Designing a minibinder for a Rieske protein

The target is a Rieske (2Fe-2S) protein from Gammaproteobacteria, possibly one domain of it: MKVQAARVDDIAEGTSKCVKLDGLRILLVKEKGEIFALENKCPHFGLSMEKGPISNGNITCPWHGSSFDVKTGANVDWVNSVAGIALPRWSQKLVAMGKEPQAVRTFPVTVENGSVFVNTA

The starting binder is: SYFVRRFLRRLRRLAGGNRRLRRVLNRFEEMAEDMEEVFRDREQQAREEAEEEEEAEQLLRAIRRMRMQMMMQMMIEMTIAVFLILNQ

Every structure and binding outcome here is a computational prediction, and none comes from an assay.

What do F28Y, D41E and E77M together do to binding? On the binder's second helix, F28 rests against target V82 and A83, and D41 forms a salt bridge with target R25. On its third, E77 hydrogen-bonds to target H64 and lies against H64, V82 and V95. Predicted binding is greatly reduced. The mutant cannot be placed reliably, so its contacts are unknown, though methionine could not be expected to reproduce glutamate's hydrogen bond.

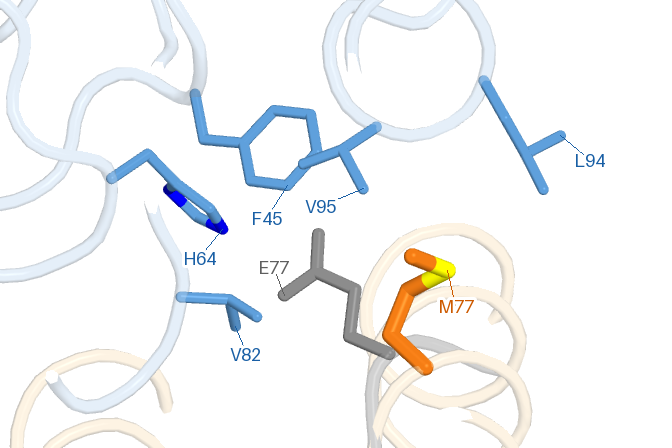
E77M laid onto the earlier design's pose, with the old side chain gray, the new one orange, and target F45, H64, V82, L94 and V95 blue. In every panel, a dashed line is a polar contact in that particular model; the text follows the consensus of the predictions, so the two can differ.

Would swapping the running best, still the starting design, for V24Q, D34E and D41F improve our hit? Binder V24 touches target I85, D34 hydrogen-bonds to target W63 and the S48 backbone, and D41 pairs with target R25. No, it is a predicted setback. Q24 keeps its contact, E34 loses the bond to W63, and F41 merely leans on R25. Giving up the salt bridge may contribute.

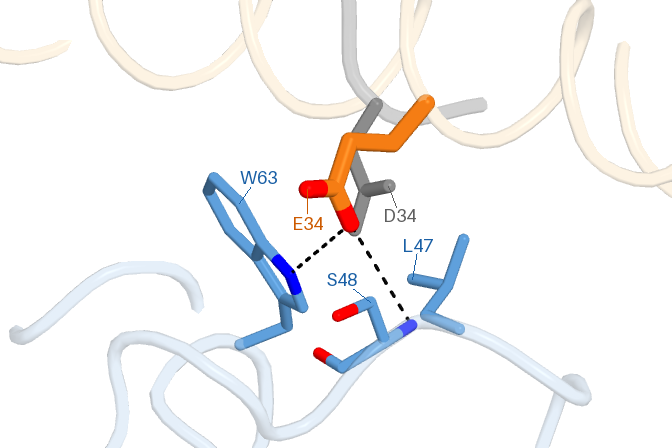
D34E with target L47, S48 and W63.

Assume I76V and E77A are introduced, where I76 grazes target L94 and E77 bonds to target H64. Is binding predicted to drop? Yes, it is. V76 sits more fully against L94, but A77 keeps only target V82, losing H64 and V95. Alanine is probably too short to fill this site.

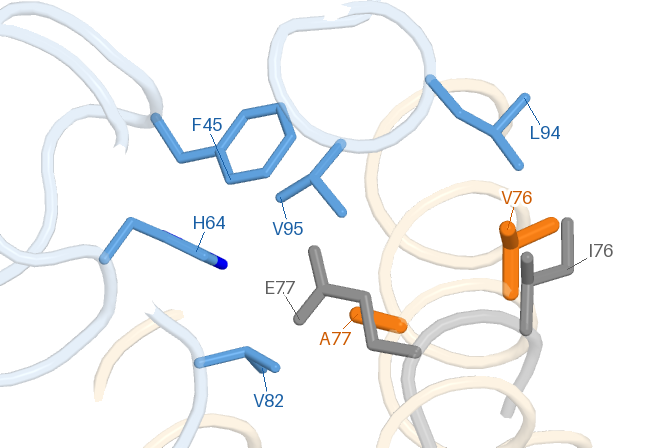
E77A and I76V with target F45, H64, V82, L94 and V95.

Does a mutant with D34N, Q45N and M74I gain or lose affinity? D34 bonds to target S48 and W63, Q45 brushes target G23, and M74 has no lasting contact. It gains a great deal of predicted affinity and becomes the running best. N34 keeps the S48 bond and nestles against target L47 and W63, despite losing the W63 hydrogen bond. N45 bonds to target K20 and the G23 backbone, while I74 and binder M31 both reach target F45. New polar bonds and better burial of that ring may both help, but no single replacement can take the credit.

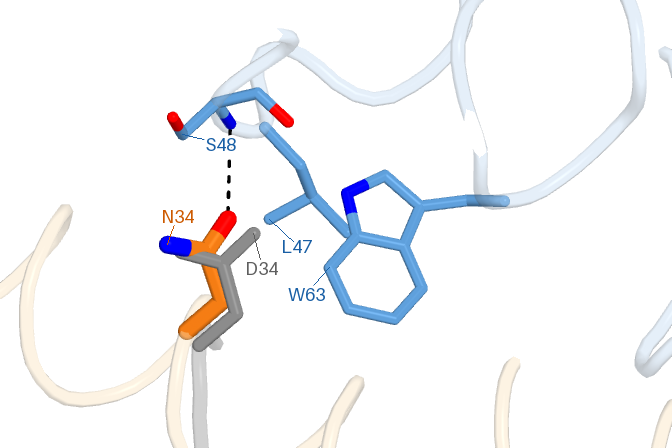
D34N with target L47, S48 and W63.

If M31I, M70T and Q73V go in, is the complex more or less stable? M31 lies among target F45, L47, W63 and H64, and M70 touches F45. Q73 meets target F45 and M97 and bonds to the L94 backbone. The modelled complex is much less stable. I31 retains only W63, T70 falls out of contact, and V73 cannot make the hydrogen bond. These shorter, branched side chains seem to lack the reach.

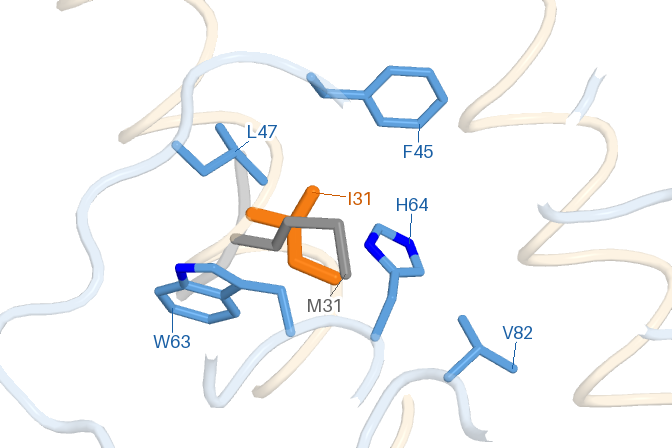
M31I with target F45, L47, W63, H64 and V82.

What follows from N45R and E77D, given that N45 bonds to target K20 and G23, and E77 spans target H64, V82 and V95? Predicted binding is reduced. R45 keeps the G23 bond but loses K20, whose positive charge it shares. D77 still bonds to H64 but no longer lies against it or V95, suggesting that glutamate's length matters as well as its charge.

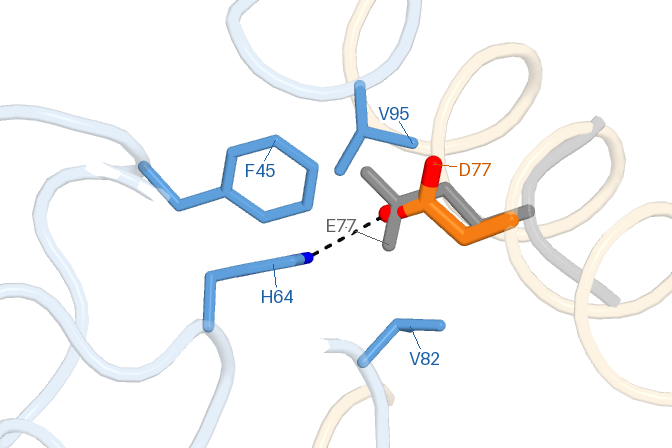
E77D with target F45, H64, V82 and V95.

Would I76T, E77K and I85L improve on the running best? I76 skims target L94, E77 bonds to target H64, and the binder's I85 touches the target's own I85. No, the prediction is a severe setback, with no dependable binding position. Reversing the charge beside H64 is a plausible cause, though it is not tested alone.

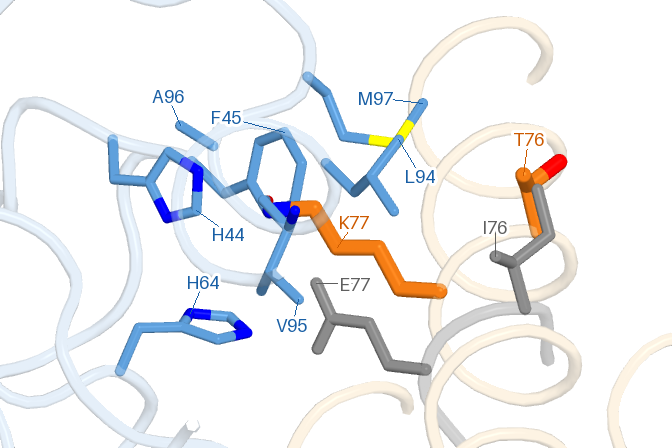
E77K and I76T with target H44, F45, H64, L94, V95, A96 and M97.

Suppose we make F28I, I76L and F83W, where F28 covers target V82 and A83, I76 grazes target L94, and F83 meets target W90. Should binding drop? Yes, it is predicted to drop sharply. I28 keeps its partners, but L76 has none and W83 only brushes W90. Binder M31 and I74 also lose target F45, so the changed shapes may disturb how both helices sit.

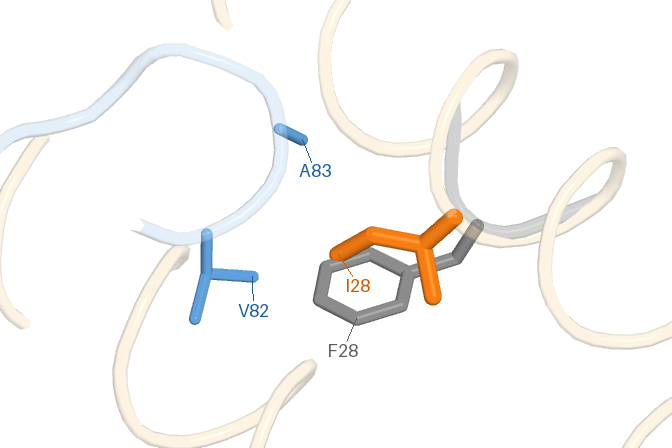
F28I with target V82 and A83.

Is affinity gained or lost with M35S and A81M? M35 lightly touches target L47, and A81 does likewise with target V82 and I85. Much predicted affinity is lost. S35 still grazes L47, and M81 presses against both its neighbours, yet binder V24 and F28 lose target A83, and M31 loses target F45. The larger residue at 81 may wedge the surfaces apart.

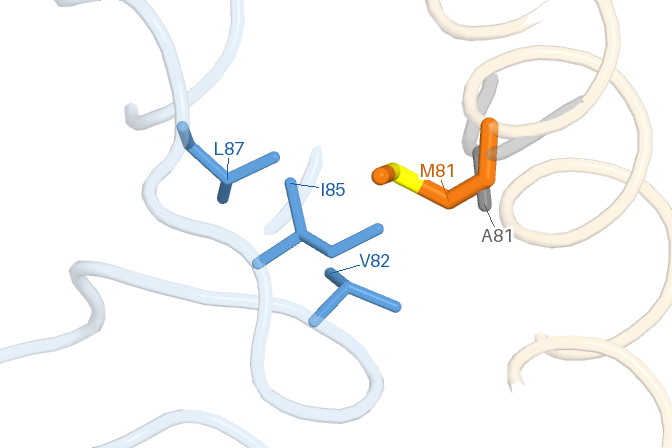
A81M with target V82, I85 and L87.

Would N34I, I80S and L84F make the complex more or less stable? N34 bonds to the target's S48 backbone, I80 touches L94 on a target helix, and L84 rests against target I85 and P88. It is predicted to be far less stable, and no trustworthy arrangement emerges. Isoleucine cannot supply a side-chain hydrogen bond, and serine offers little to a greasy patch, so either could be responsible.

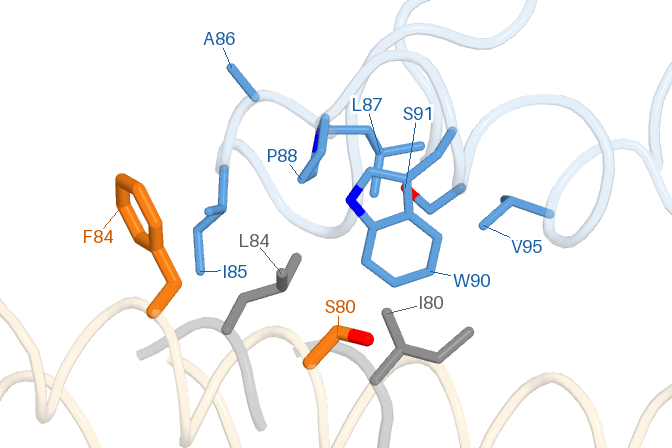
L84F and I80S with target I85, A86, L87, P88, W90, S91 and V95.

How does binding respond to E30Y and M70W, when E30 lies against target W63 and M70 against target F45? Computed binding is greatly reduced. Both new rings keep those partners, but binder M31 loses target F45 and H64, and N34 loses its bond to target S48. The added bulk probably displaces useful neighbours.

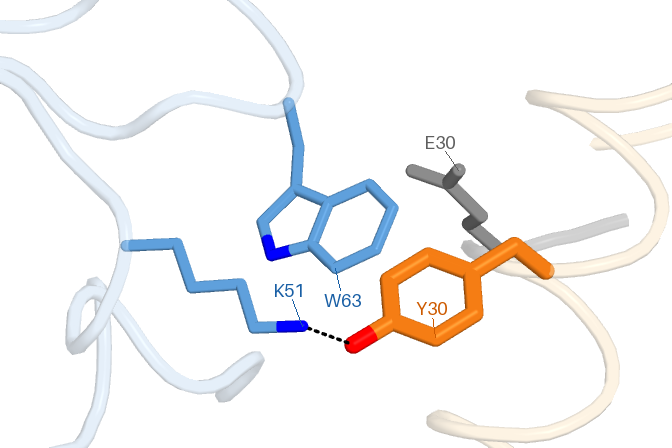
E30Y with target K51 and W63.

Would D41S with E77D give us a better hit? In the running best, D41 forms its salt bridge with target K20, while E77 spans target H64, V82 and V95. No, this is a predicted step back. S41 makes no lasting contact, and D77 keeps only the H64 bond. As in the other E77D mutant, binder I74 loses target F45, hinting that the shorter acid shifts the third helix.

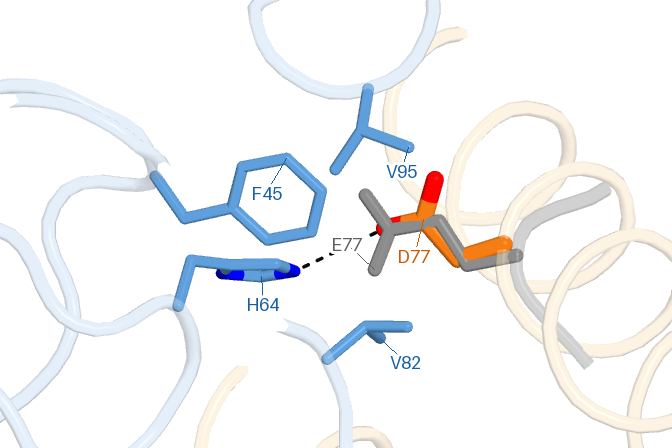
E77D with target F45, H64, V82 and V95.

Assume M31I, I80W and F83M, with M31 set among target F45, L47, W63 and H64, I80 against target L94, and F83 against target W90. Is a drop expected? Yes, a steep one is predicted, and the binder's placement becomes uncertain. Isoleucine at 31 has already shown poor reach, and tryptophan may be too large for position 80.

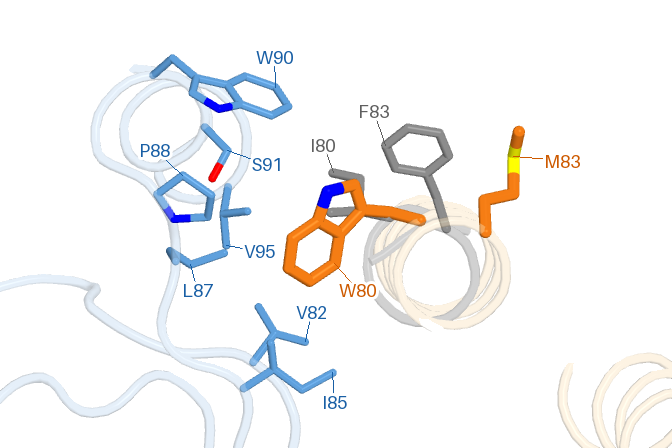
I80W and F83M with target V82, I85, L87, P88, W90, S91 and V95.

Do M31A, R42E and I76M gain or lose affinity? M31 fills the space by target F45 and W63, R42 sits near the like-charged target K41, and I76 skims target L94. Predicted affinity falls a long way, leaving no reliable structure. Glutamate ought to relieve the repulsion, but any benefit is presumably outweighed, perhaps by the cavity alanine leaves.

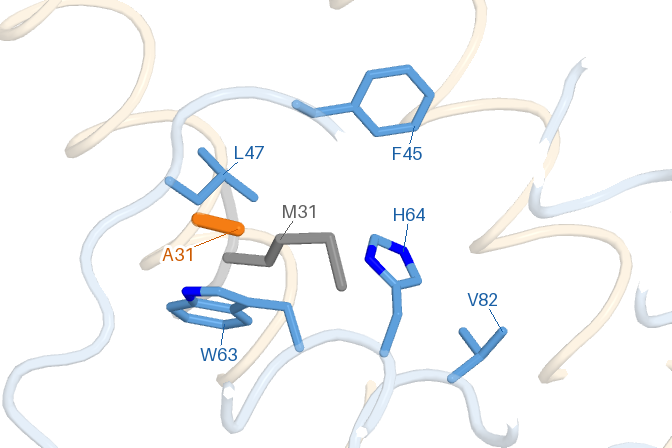
M31A with target F45, L47, W63, H64 and V82.

If E49F and I80L go in, where E49 has no regular partner and I80 touches target L94, is the complex more or less stable? It is predicted to be more stable, and this mutant becomes the running best. F49 lies over target G23, and L80 settles against target W90 and S91. Binder D41 and N45 also close onto target R25 and G23, respectively. Glycine leaves backbone exposed for a ring to cover, and leucine may fit the target helix better, though their effects are not separated.

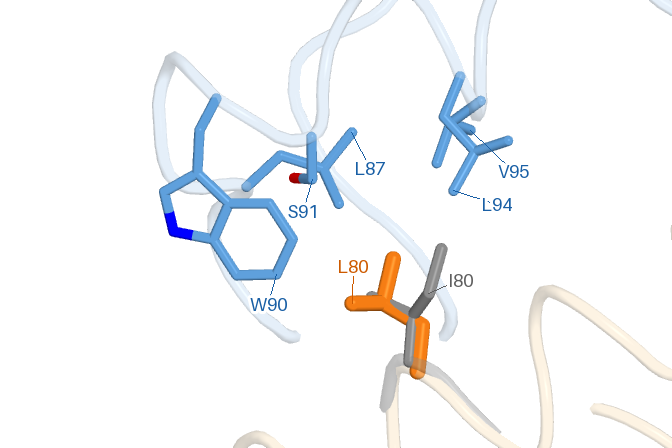
I80L with target L87, W90, S91, L94 and V95.

What is the consequence of V24P, R27E and E77S? V24 touches target A83 and I85, R27 bonds to the target's P62 backbone, and E77 bonds to target H64. Predicted binding is much reduced, with no credible placement. Each is a suspect: proline disrupts helices, glutamate cannot donate arginine's hydrogen bond, and serine is very short.

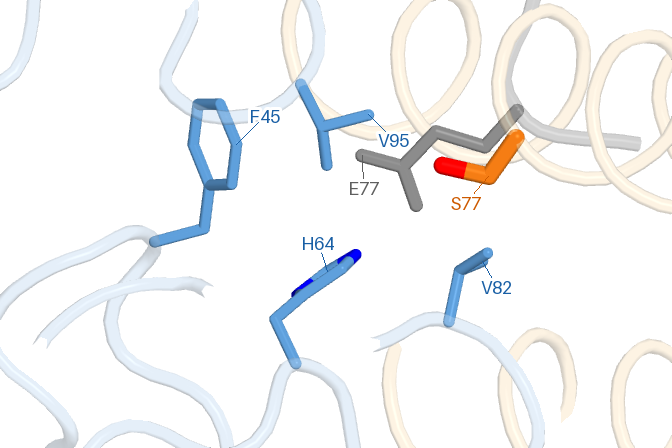
E77S with target F45, H64, V82 and V95.

Would trading the running best for R20L, E30M and I74N be an improvement? R20 brushes target I85, E30 lies against target W63, and I74 touches target F45. No, it is a large predicted setback. L20 and M30 keep similar contacts, but N74 leaves F45, as does binder M31, and V38 loses target L47. A polar amide probably suits this hydrophobic cluster poorly.

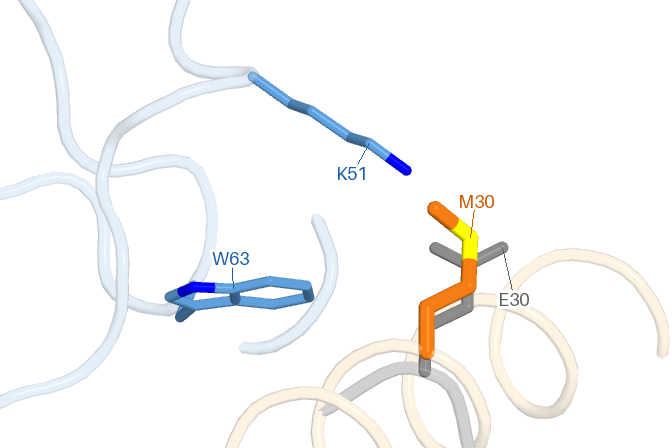
E30M with target K51 and W63.

Suppose N34I, D41W and R42F are introduced, where N34 bonds to target S48, D41 pairs with target K20, and R42 sits near target K41. Is binding predicted to drop? Yes, and heavily. The model cannot settle on an arrangement, but hydrophobic replacements at 34 and 41 would forfeit a hydrogen bond and a salt bridge, which may explain the loss.

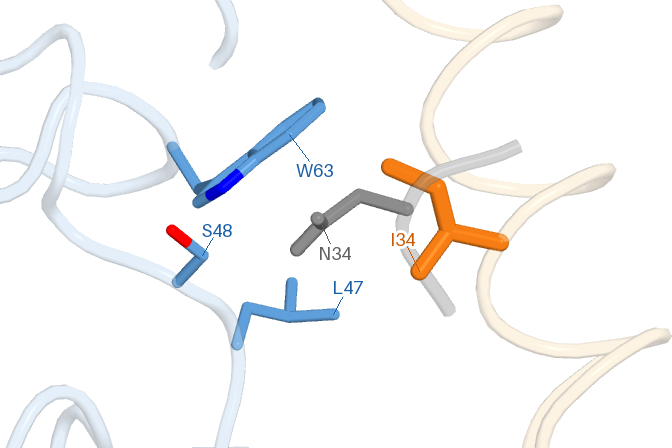
N34I with target L47, S48 and W63.

The best design overall carries D34N, Q45N, E49F, M74I and I80L. It is predicted to bind far better than the starting design, and its interface is modelled with confidence: SYFVRRFLRRLRRLAGGNRRLRRVLNRFEEMAENMEEVFRDREQNAREFAEEEEEAEQLLRAIRRMRMQMMMQIMIEMTLAVFLILNQ

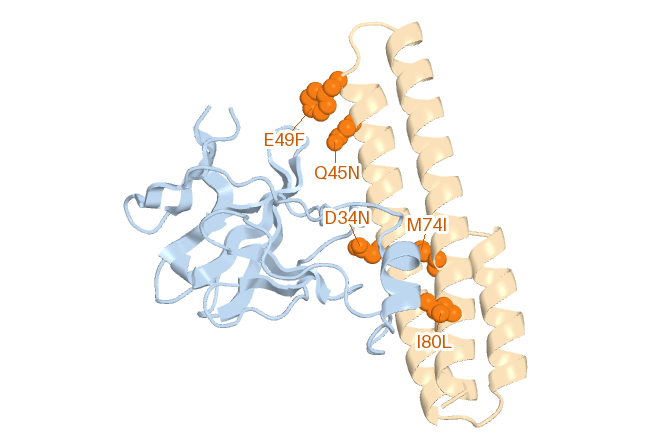
The whole final complex, with the target pale blue, the binder pale orange, and side chains that differ from the start as orange spheres.

So what does this target want? Since replacements always come in groups, the lessons for single positions are inferences. The predictions favor a hydrophobic centre, with the long, flexible M31 among target F45, L47, W63 and H64, and with M70, Q73 and I74 also covering F45. They favor glutamate at 77, long enough to bond to target H64 while touching V82 and V95, as every mutant that changes it fares worse. Further along, they favor L80 and F83 against target W90, with V24, F28 and L84 covering the target loop from V82 to P88.

On the second helix, the predictions favor polar partners: R27 for the target's P62 backbone, asparagine at 34 for its S48 backbone, an acid at 41 near its K20 and R25, and N45 for its K20 and G23, with the ring of F49 alongside. They disfavor shortening 31 or 77, making 34 or 41 hydrophobic, making 74 or 80 polar, and adding bulk at 30, 70 or 81, where a larger side chain may cost its neighbours their contacts.